# Designing a minibinder for ribose 5-phosphate isomerase B

The target is bacterial ribose 5-phosphate isomerase B.

Target sequence: MSKEQVKNIALGADHGAFELKEKLKTYLGVIGYKIIDVGTDSKLPVDYPDFAYKVAKKVVSGECDRGIMLDGAGIGSSMVCNKVKGIRAALCWSPKTIVNSRQHNNANVLTMGSAQHDETDVFSMAKLWLETDFEGGRHWPRINKMMSIEKK

Starting binder: ETEFQKAARRFLEAIEAATSPKEAKTISKAAALFLSIEAREWEKKKENGEDDEESEEELKEMLEFAIKMKKLFKKKLENADDDEDEDEEEEERR

A model of the two together, with the target as the first chain:
């Protein structure tokens, strides 16, 4: 059971992950989250950085508690999100990386490659990620050091 | 009400409230994926020796949900007696 009050989730995808995003939106909504869908809105070609940026902005503004971005491999979206001050975006591809991104690293944005996983795994990893709290404590000094880099 | 029962109820309500066959199809696919996750977690419990009366009840509830979901989705398709969703799906592919 998550102790963090995670309610509002920014959700974005490029065109290749559009249908997966629509299904994930429904799933997360049913299990209790409010989804702020930043697009894309169709299978028509788009540039993934635009949507990764929108996800990141929803998180840093405080409108959303966490963000999830889907593209083909998830790699470029993680890079884009991490250029936004205040973001700790983690590309995850397994339950272990999901848990580590939250418990140890306090990631506030998750990126995943829609082409890298079965849809069941994407759903399972997204749910796990949203339910996993940051452990705090001894991890805070490293997080503070990480965040200080963007101030340099 | 368990977290499974709550989610299952909400999925059925969402399918019933769907205003188009395409919307009902999207929700039904999401519900099927949810059920796959629950079934996978159930299998893990059984592998860990948690095969008891509570485990059997959980399986029964998953089966009942699957049956209800299929019946409700078929009903939504029967009420859509034209080819509207096929036309939209074909257009989306282009």
């Amino acid at each position: 059971m998550s102790k963090e009050q995670v309610k509002n989730i920014a959700l974005g995808a490029d065109h290749g992950a559009f249908e997966l995003k629509e299904k994930l939106k429904t799933y997360l909504g049913v299990i209790g989250y409010k989804i702020i869908d930043v697009g894309t809105d169709s299978k028509l070609p788009v540039d993934y950085p635009d949507f990764a940026y929108k996800v990141a902005k929803k998180v840093v503004s405080g409108e959303c508690d966490r963000g999830i971005m889907l593209d083909g491999a998830g790699i470029g979206s993680s890079m884009v999100c991490n250029k936004v001050k205040g973001i700790r975006a983690a590309l995850c591809w397994s339950p272990k990386t999901i848990v580590n991104s939250r418990q140890h690293n306090n990631a506030n944005v998750l990126t995943m490659g829609s082409a890298q996983h079965d849809e069941t795994d994407v759903f399972s990893m997204a749910k796990l990620w949203l339910e996993t709290d940051f452990e705090g404590g001894r991890h805070w000094p490293r997080i503070n050091k990480m965040m200080s880099i963007e101030k340099k | 009400e368990t977290e499974f029962q709550k989610a299952a109820r909400r999925f059925l309500e969402a399918i019933e409230a769907a205003t188009s066959p395409k919307e009902a199809k999207t929700i039904s696919k999401a519900a099927a994926l949810f059920l796959s996750i629950e079934a996978r977690e159930w299998e893990k419990k059984k592998e860990n020796g948690e095969d008891d009366e509570e485990s059997e009840e959980e399986l029964k509830e998953m089966l009942e949900f699957a049956i209800k979901m299929k019946k409700l989705f078929k009903k939504k398709l029967e009420n859509a007696d034209d080819d509207e969703d096929e036309d939209e799906e074909e257009e989306e592919r282009r």

All structures and binding outcomes here are in silico predictions, not measurements.

## Mutant 1

Q: Would you keep p.Thr26Asp/p.Leu33Asn or drop it?

A: Drop it; predicted binding suffers badly. In the starting binder's second helix, Thr26 rests against target Glu22 and Lys23, and Leu33 against target Glu119, Thr120 and Phe123. The mutant cannot be placed reliably. Polar asparagine may suit Phe123 poorly, but either substitution could be responsible. The starting design remains the incumbent.

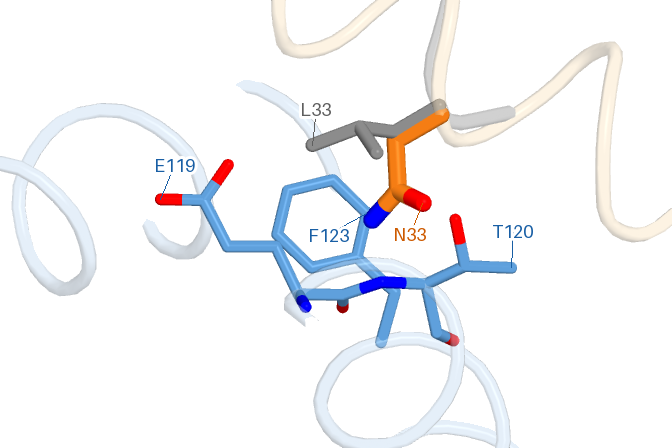
Binder p.Leu33Asn overlaid on the earlier pose, with the old side chain gray, the new orange, and target Glu119, Thr120 and Phe123 blue. The close-ups each come from a single predicted structure, whose polar contacts are dashed; the text goes by what most predictions agree on, which may be fewer bonds.

## Mutant 2

Q: Would you expect p.Phe11Leu/p.Thr26Asp/p.Lys29Gln to loosen the binder's hold?

A: Yes, the modelled hold loosens. Phe11, in the binder's first helix, normally meets target Tyr27 and Val30, while binder Lys29 lies along target Lys23. Losing an aromatic ring or putting an acid near target Glu22 could hurt, but the new binding geometry is uncertain.

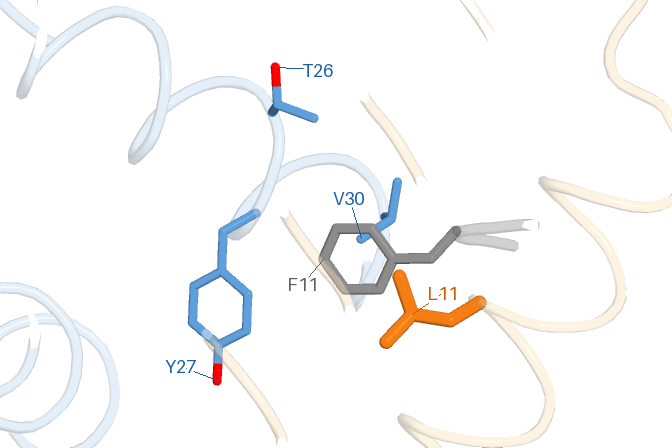
Binder p.Phe11Leu beside target Thr26, Tyr27 and Val30.

## Mutant 3

Q: Would p.Phe11Tyr make a stronger or weaker candidate?

A: Much weaker, the prediction suggests. Adding just a hydroxyl to the ring facing target Tyr27 and Val30 leaves no convincing complex. This greasy patch probably lacks room or a hydrogen-bond partner for it.

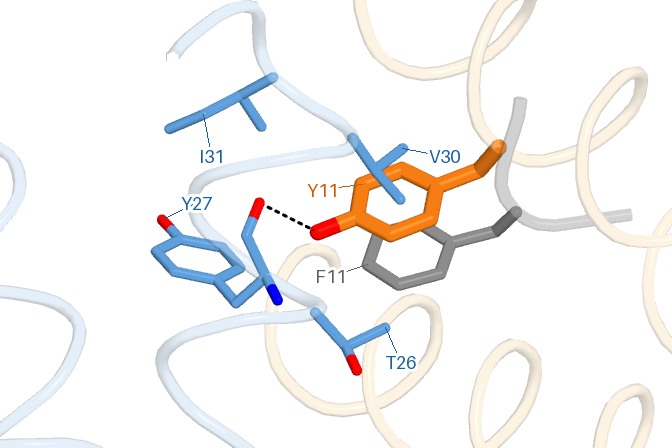
Binder p.Phe11Tyr beside target Thr26, Tyr27, Val30 and Ile31.

## Mutant 4

Q: Is p.Phe11Ile/p.Arg93Leu one to keep or drop?

A: Drop it; computed binding falls sharply, with no dependable docking. Arg93, in the binder's third helix, has no lasting target contact in the incumbent, so suspicion falls on position 11. Branched isoleucine may be a poor stand-in for a flat ring against target Tyr27.

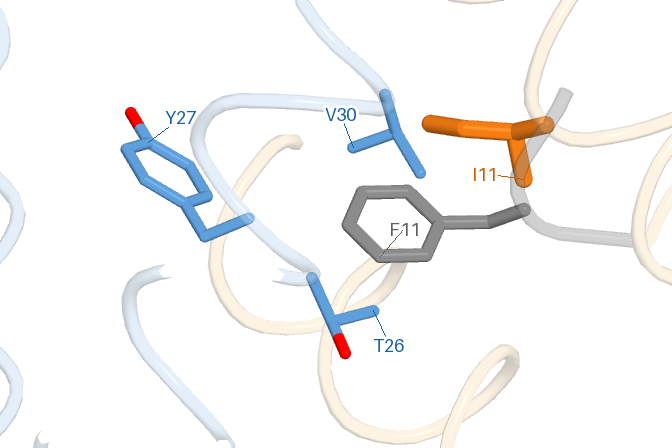
Binder p.Phe11Ile with target Thr26, Tyr27 and Val30.

## Mutant 5

Q: Does p.Thr26Lys/p.Lys29Arg/p.Phe34Trp loosen the hold?

A: Yes, the predicted hold loosens greatly, and the binder's placement becomes unclear. Binder Lys26 adds positive charge near target Lys23, Arg29 retains it, and tryptophan enlarges the ring facing target Tyr27. Repulsion and crowding are both plausible, but cannot be separated here.

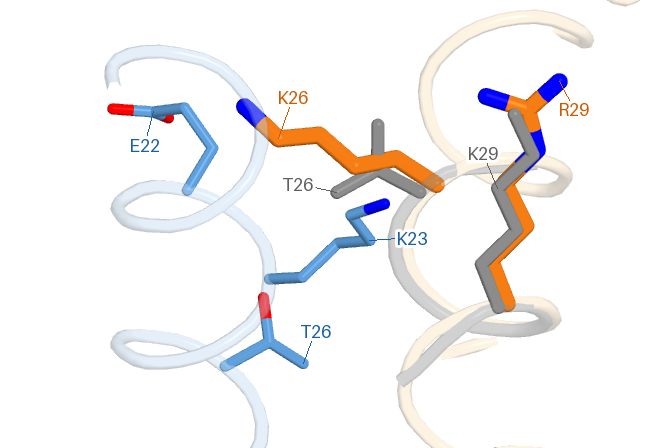
Binder p.Thr26Lys/p.Lys29Arg overlaid on the earlier pose, near target Glu22, Lys23 and Thr26.

## Mutant 6

Q: Is p.Ala7Gly/p.Leu33Asp/p.Ile37Met a stronger or weaker candidate?

A: Far weaker, as modelled, with no trustworthy pose. In the incumbent, Ala7 grazes target Val30 and Ile31, and Ile37 sits against target Tyr27, Phe123 and Ser124. Glycine may destabilize the first helix, aspartate may repel target Glu119, and the longer methionine may fit poorly.

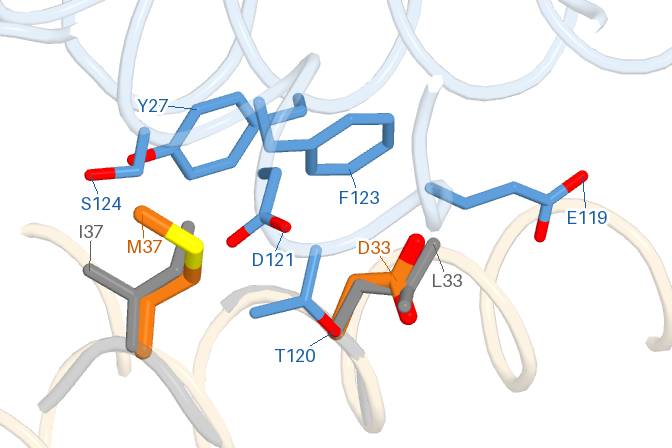
Binder p.Leu33Asp/p.Ile37Met overlaid on the earlier pose, near target Tyr27, Glu119, Thr120, Asp121, Phe123 and Ser124.

## Mutant 7

Q: Would you keep p.Ile37Val or drop it?

A: Keep it; predicted binding improves greatly, making this the incumbent. One carbon smaller, valine gives up target Tyr27 but retains Phe123 and Ser124. Binder Leu33 now reaches target Lys23, binder Ser36 meets target Thr120, and binder Glu41 forms a salt bridge with target Lys127, although binder Ile27 loses target Thr26. The smaller side chain seems to let the second helix settle more favorably.

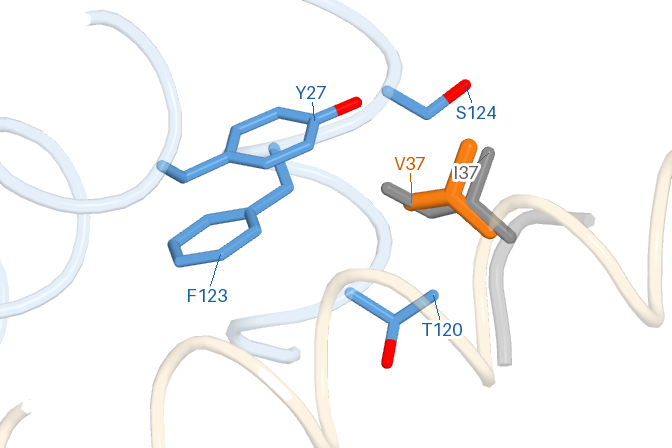
Binder p.Ile37Val among target Tyr27, Thr120, Phe123 and Ser124.

## Mutant 8

Q: Would you expect p.Arg10Leu/p.Thr26Asp/p.Phe34Leu to loosen the hold?

A: Yes, the computed hold is looser than the Val37 incumbent's. Binder Arg10 touches target Val30 and hydrogen-bonds to its backbone; leucine's side chain cannot make that bond and meets target Ile31 instead. Binder Asp26 leaves target Glu22 and Lys23 and only brushes target Thr26, while binder Leu34 still reaches target Tyr27.

Elsewhere, the binder gains contacts with target Val30 and Tyr27 but sheds others with Lys23 and Glu119, apparently a poor trade.

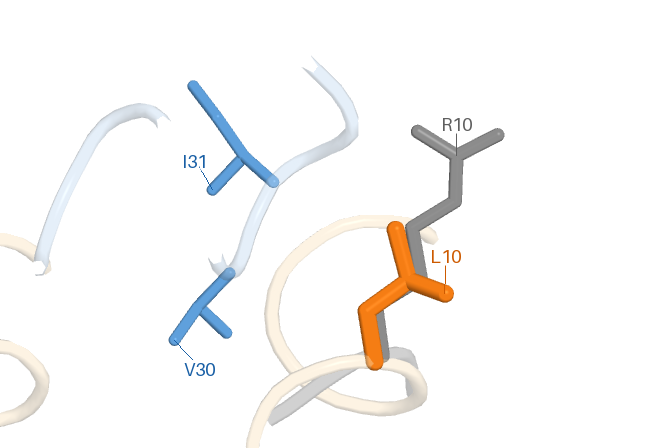
Binder p.Arg10Leu near target Val30 and Ile31, with the old binder overlaid on the new pose.

## Mutant 9

Q: Would p.Thr26Asn/p.Arg40Leu be a stronger or weaker candidate?

A: Much weaker in the prediction, with no settled binding mode. Leucine cannot form binder Arg40's salt bridge to target Asp121, and asparagine may fit target Glu22 and Lys23 less well than threonine. Either could explain the decline.

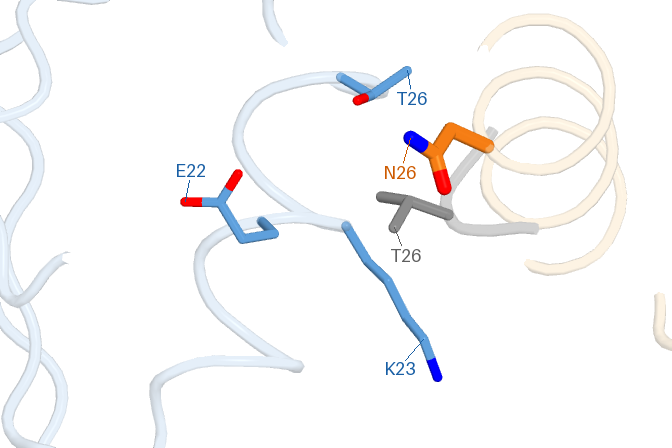
Binder p.Thr26Asn beside target Glu22, Lys23 and Thr26.

## Mutant 10

Q: Should p.Lys29Asn/p.Glu41Leu be kept or dropped?

A: Dropped; modelled binding suffers heavily, and the complex becomes uncertain. The substitutions shorten the side chain beside target Lys23 and remove the acid paired with target Lys127. Losing that salt bridge is a plausible cause, though asparagine also tends to weaken helices.

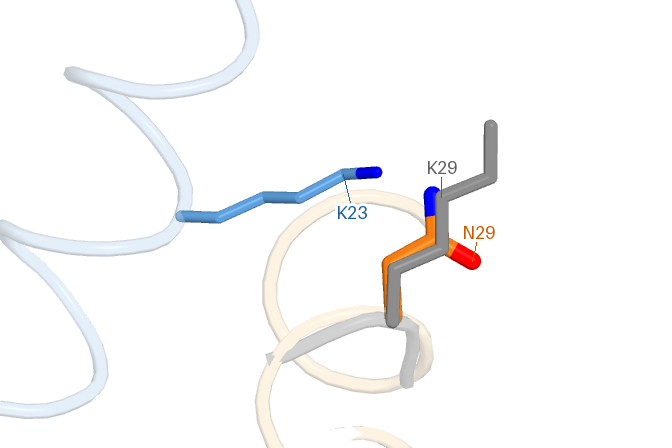
Binder p.Lys29Asn next to target Lys23.

## Mutant 11

Q: Does p.Leu33Arg loosen the binder's grip?

A: Yes, the predicted grip loosens drastically. The incumbent's Leu33 nestles among target Lys23, Glu119, Thr120 and Phe123, whereas arginine yields no credible arrangement. Despite the nearby glutamate, a long, charged side chain appears unwelcome here, perhaps because it must shed water to fit.

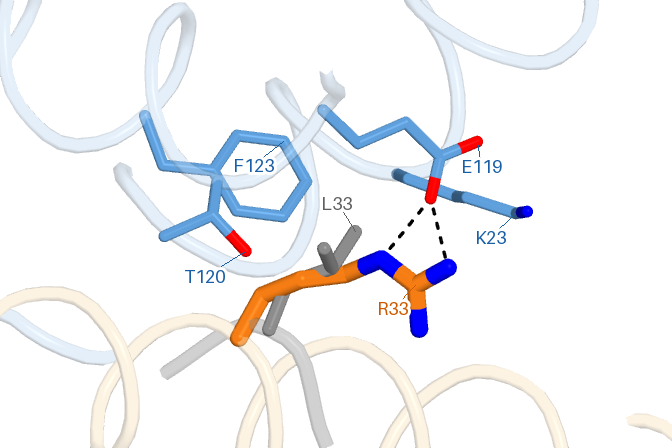
Binder p.Leu33Arg among target Lys23, Glu119, Thr120 and Phe123.

## Mutant 12

Q: Does p.Val37Ser make a stronger or weaker candidate?

A: Far weaker, by computation. Valine supplies a compact hydrophobic surface to target Phe123 and Ser124; with serine, the binder finds no clear seat. Serine is probably too small or too polar to replace it.

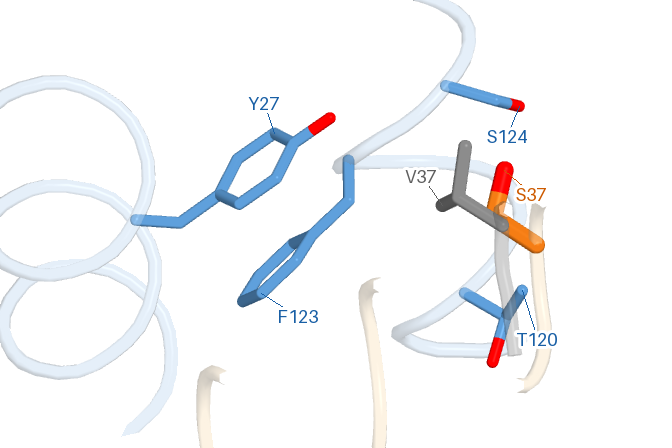
Binder p.Val37Ser with target Tyr27, Thr120, Phe123 and Ser124.

## Mutant 13

Q: Would you keep p.Phe11Gly or drop it?

A: Drop it; expected binding deteriorates severely, and no reliable complex emerges. Glycine removes the entire side chain covering target Tyr27 and Val30. Together with the tyrosine result, this suggests a patch closely matched to phenylalanine.

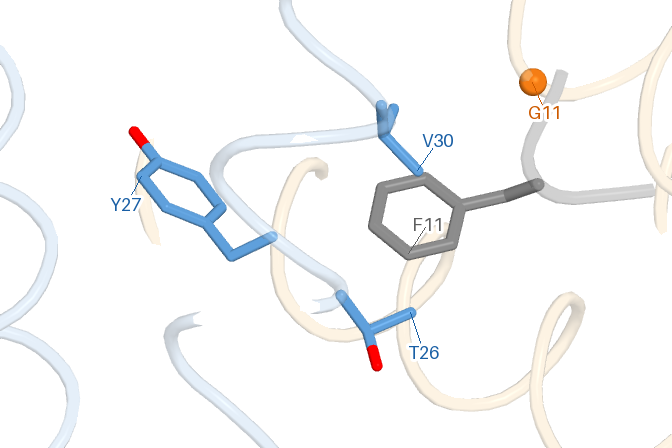
Binder p.Phe11Gly opposite target Thr26, Tyr27 and Val30.

## Mutant 14

Q: Would you expect p.Lys29Gly/p.Lys68Ala to loosen the hold?

A: No, the modelled hold tightens, and both substitutions join Val37 in the incumbent. Binder Gly29 only skims target Lys23, while binder Ile27 regains target Thr26. Position 68, in the binder's third helix, has no persistent target contact before or after. Removing a positive charge beside Lys23 may ease repulsion, but neither substitution is tested alone.

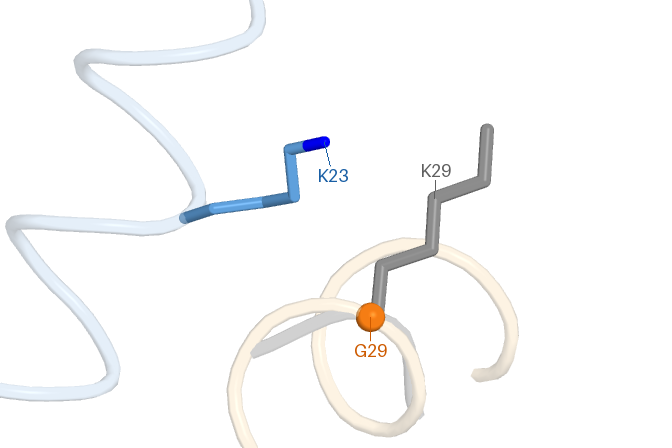
Binder p.Lys29Gly next to target Lys23.

## Mutant 15

Q: Would p.Ala14Leu/p.Leu33Gly/p.Ser36Gly be a stronger or weaker candidate?

A: Stronger, the prediction suggests, so all three carry forward. In the binder's first helix, Leu14 lightly touches target Thr26 and Val30, where alanine makes no consistent contact. Binder Gly33 keeps only faint contact with target Thr120 and Phe123, and binder Gly36 with Thr120. Meanwhile, binder Phe34 gains target Ile31.

Trimming side chains might let the helix lie closer without burying polar groups, but the contacts alone do not clearly explain the gain.

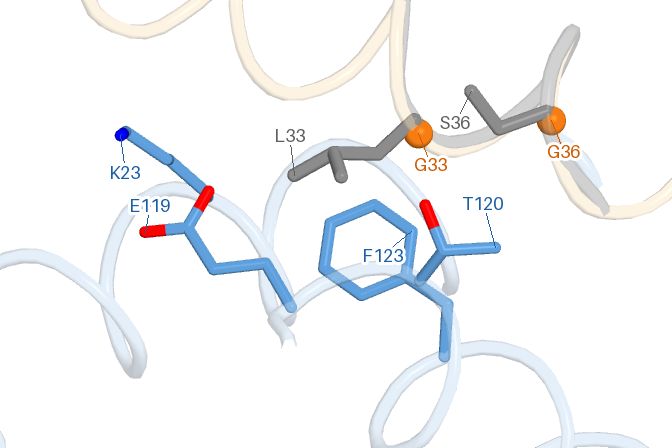
Binder p.Leu33Gly/p.Ser36Gly facing target Lys23, Glu119, Thr120 and Phe123.

## What this target wants from a binder

The best design carries p.Ala14Leu/p.Lys29Gly/p.Leu33Gly/p.Ser36Gly/p.Ile37Val/p.Lys68Ala. Its predicted binding is far better than the starting design's, and its interface is modelled with confidence.

Final binder: ETEFQKAARRFLELIEAATSPKEAKTISGAAAGFLGVEAREWEKKKENGEDDEESEEELKEMLEFAIAMKKLFKKKLENADDDEDEDEEEEERR

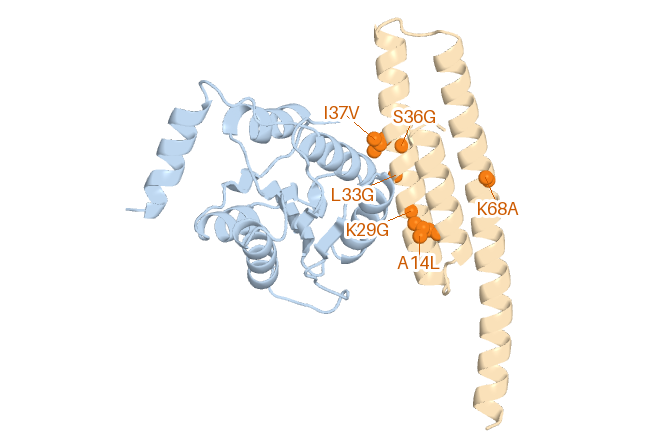
The whole final complex, with the target pale blue, the binder pale orange and side chains that differ from the start as orange spheres.

The predictions favor a hydrophobic center: binder Phe11 and Phe34 covering target Tyr27, Val30 and Ile31, with binder Ile27 and Ala30 against target Thr26. Binder position 37 prefers a compact, nonpolar valine beside target Phe123 and Ser124.

Around that center, they favor keeping binder Arg10 against target Val30 and binder Thr26 against target Glu22 and Lys23. Complementary charges complete the interface, pairing binder Arg40 with target Asp121, and binder Glu38 and Glu41 with target Lys127. None of these outer residues is tested alone.

Glycine is accepted at binder positions 29, 33 and 36, at least in the combinations tried. The predictions argue most directly against replacing binder Phe11, placing arginine at 33 or putting serine at 37. More tentatively, they discourage other polar side chains at 33, replacing binder Thr26 and removing the salt bridges.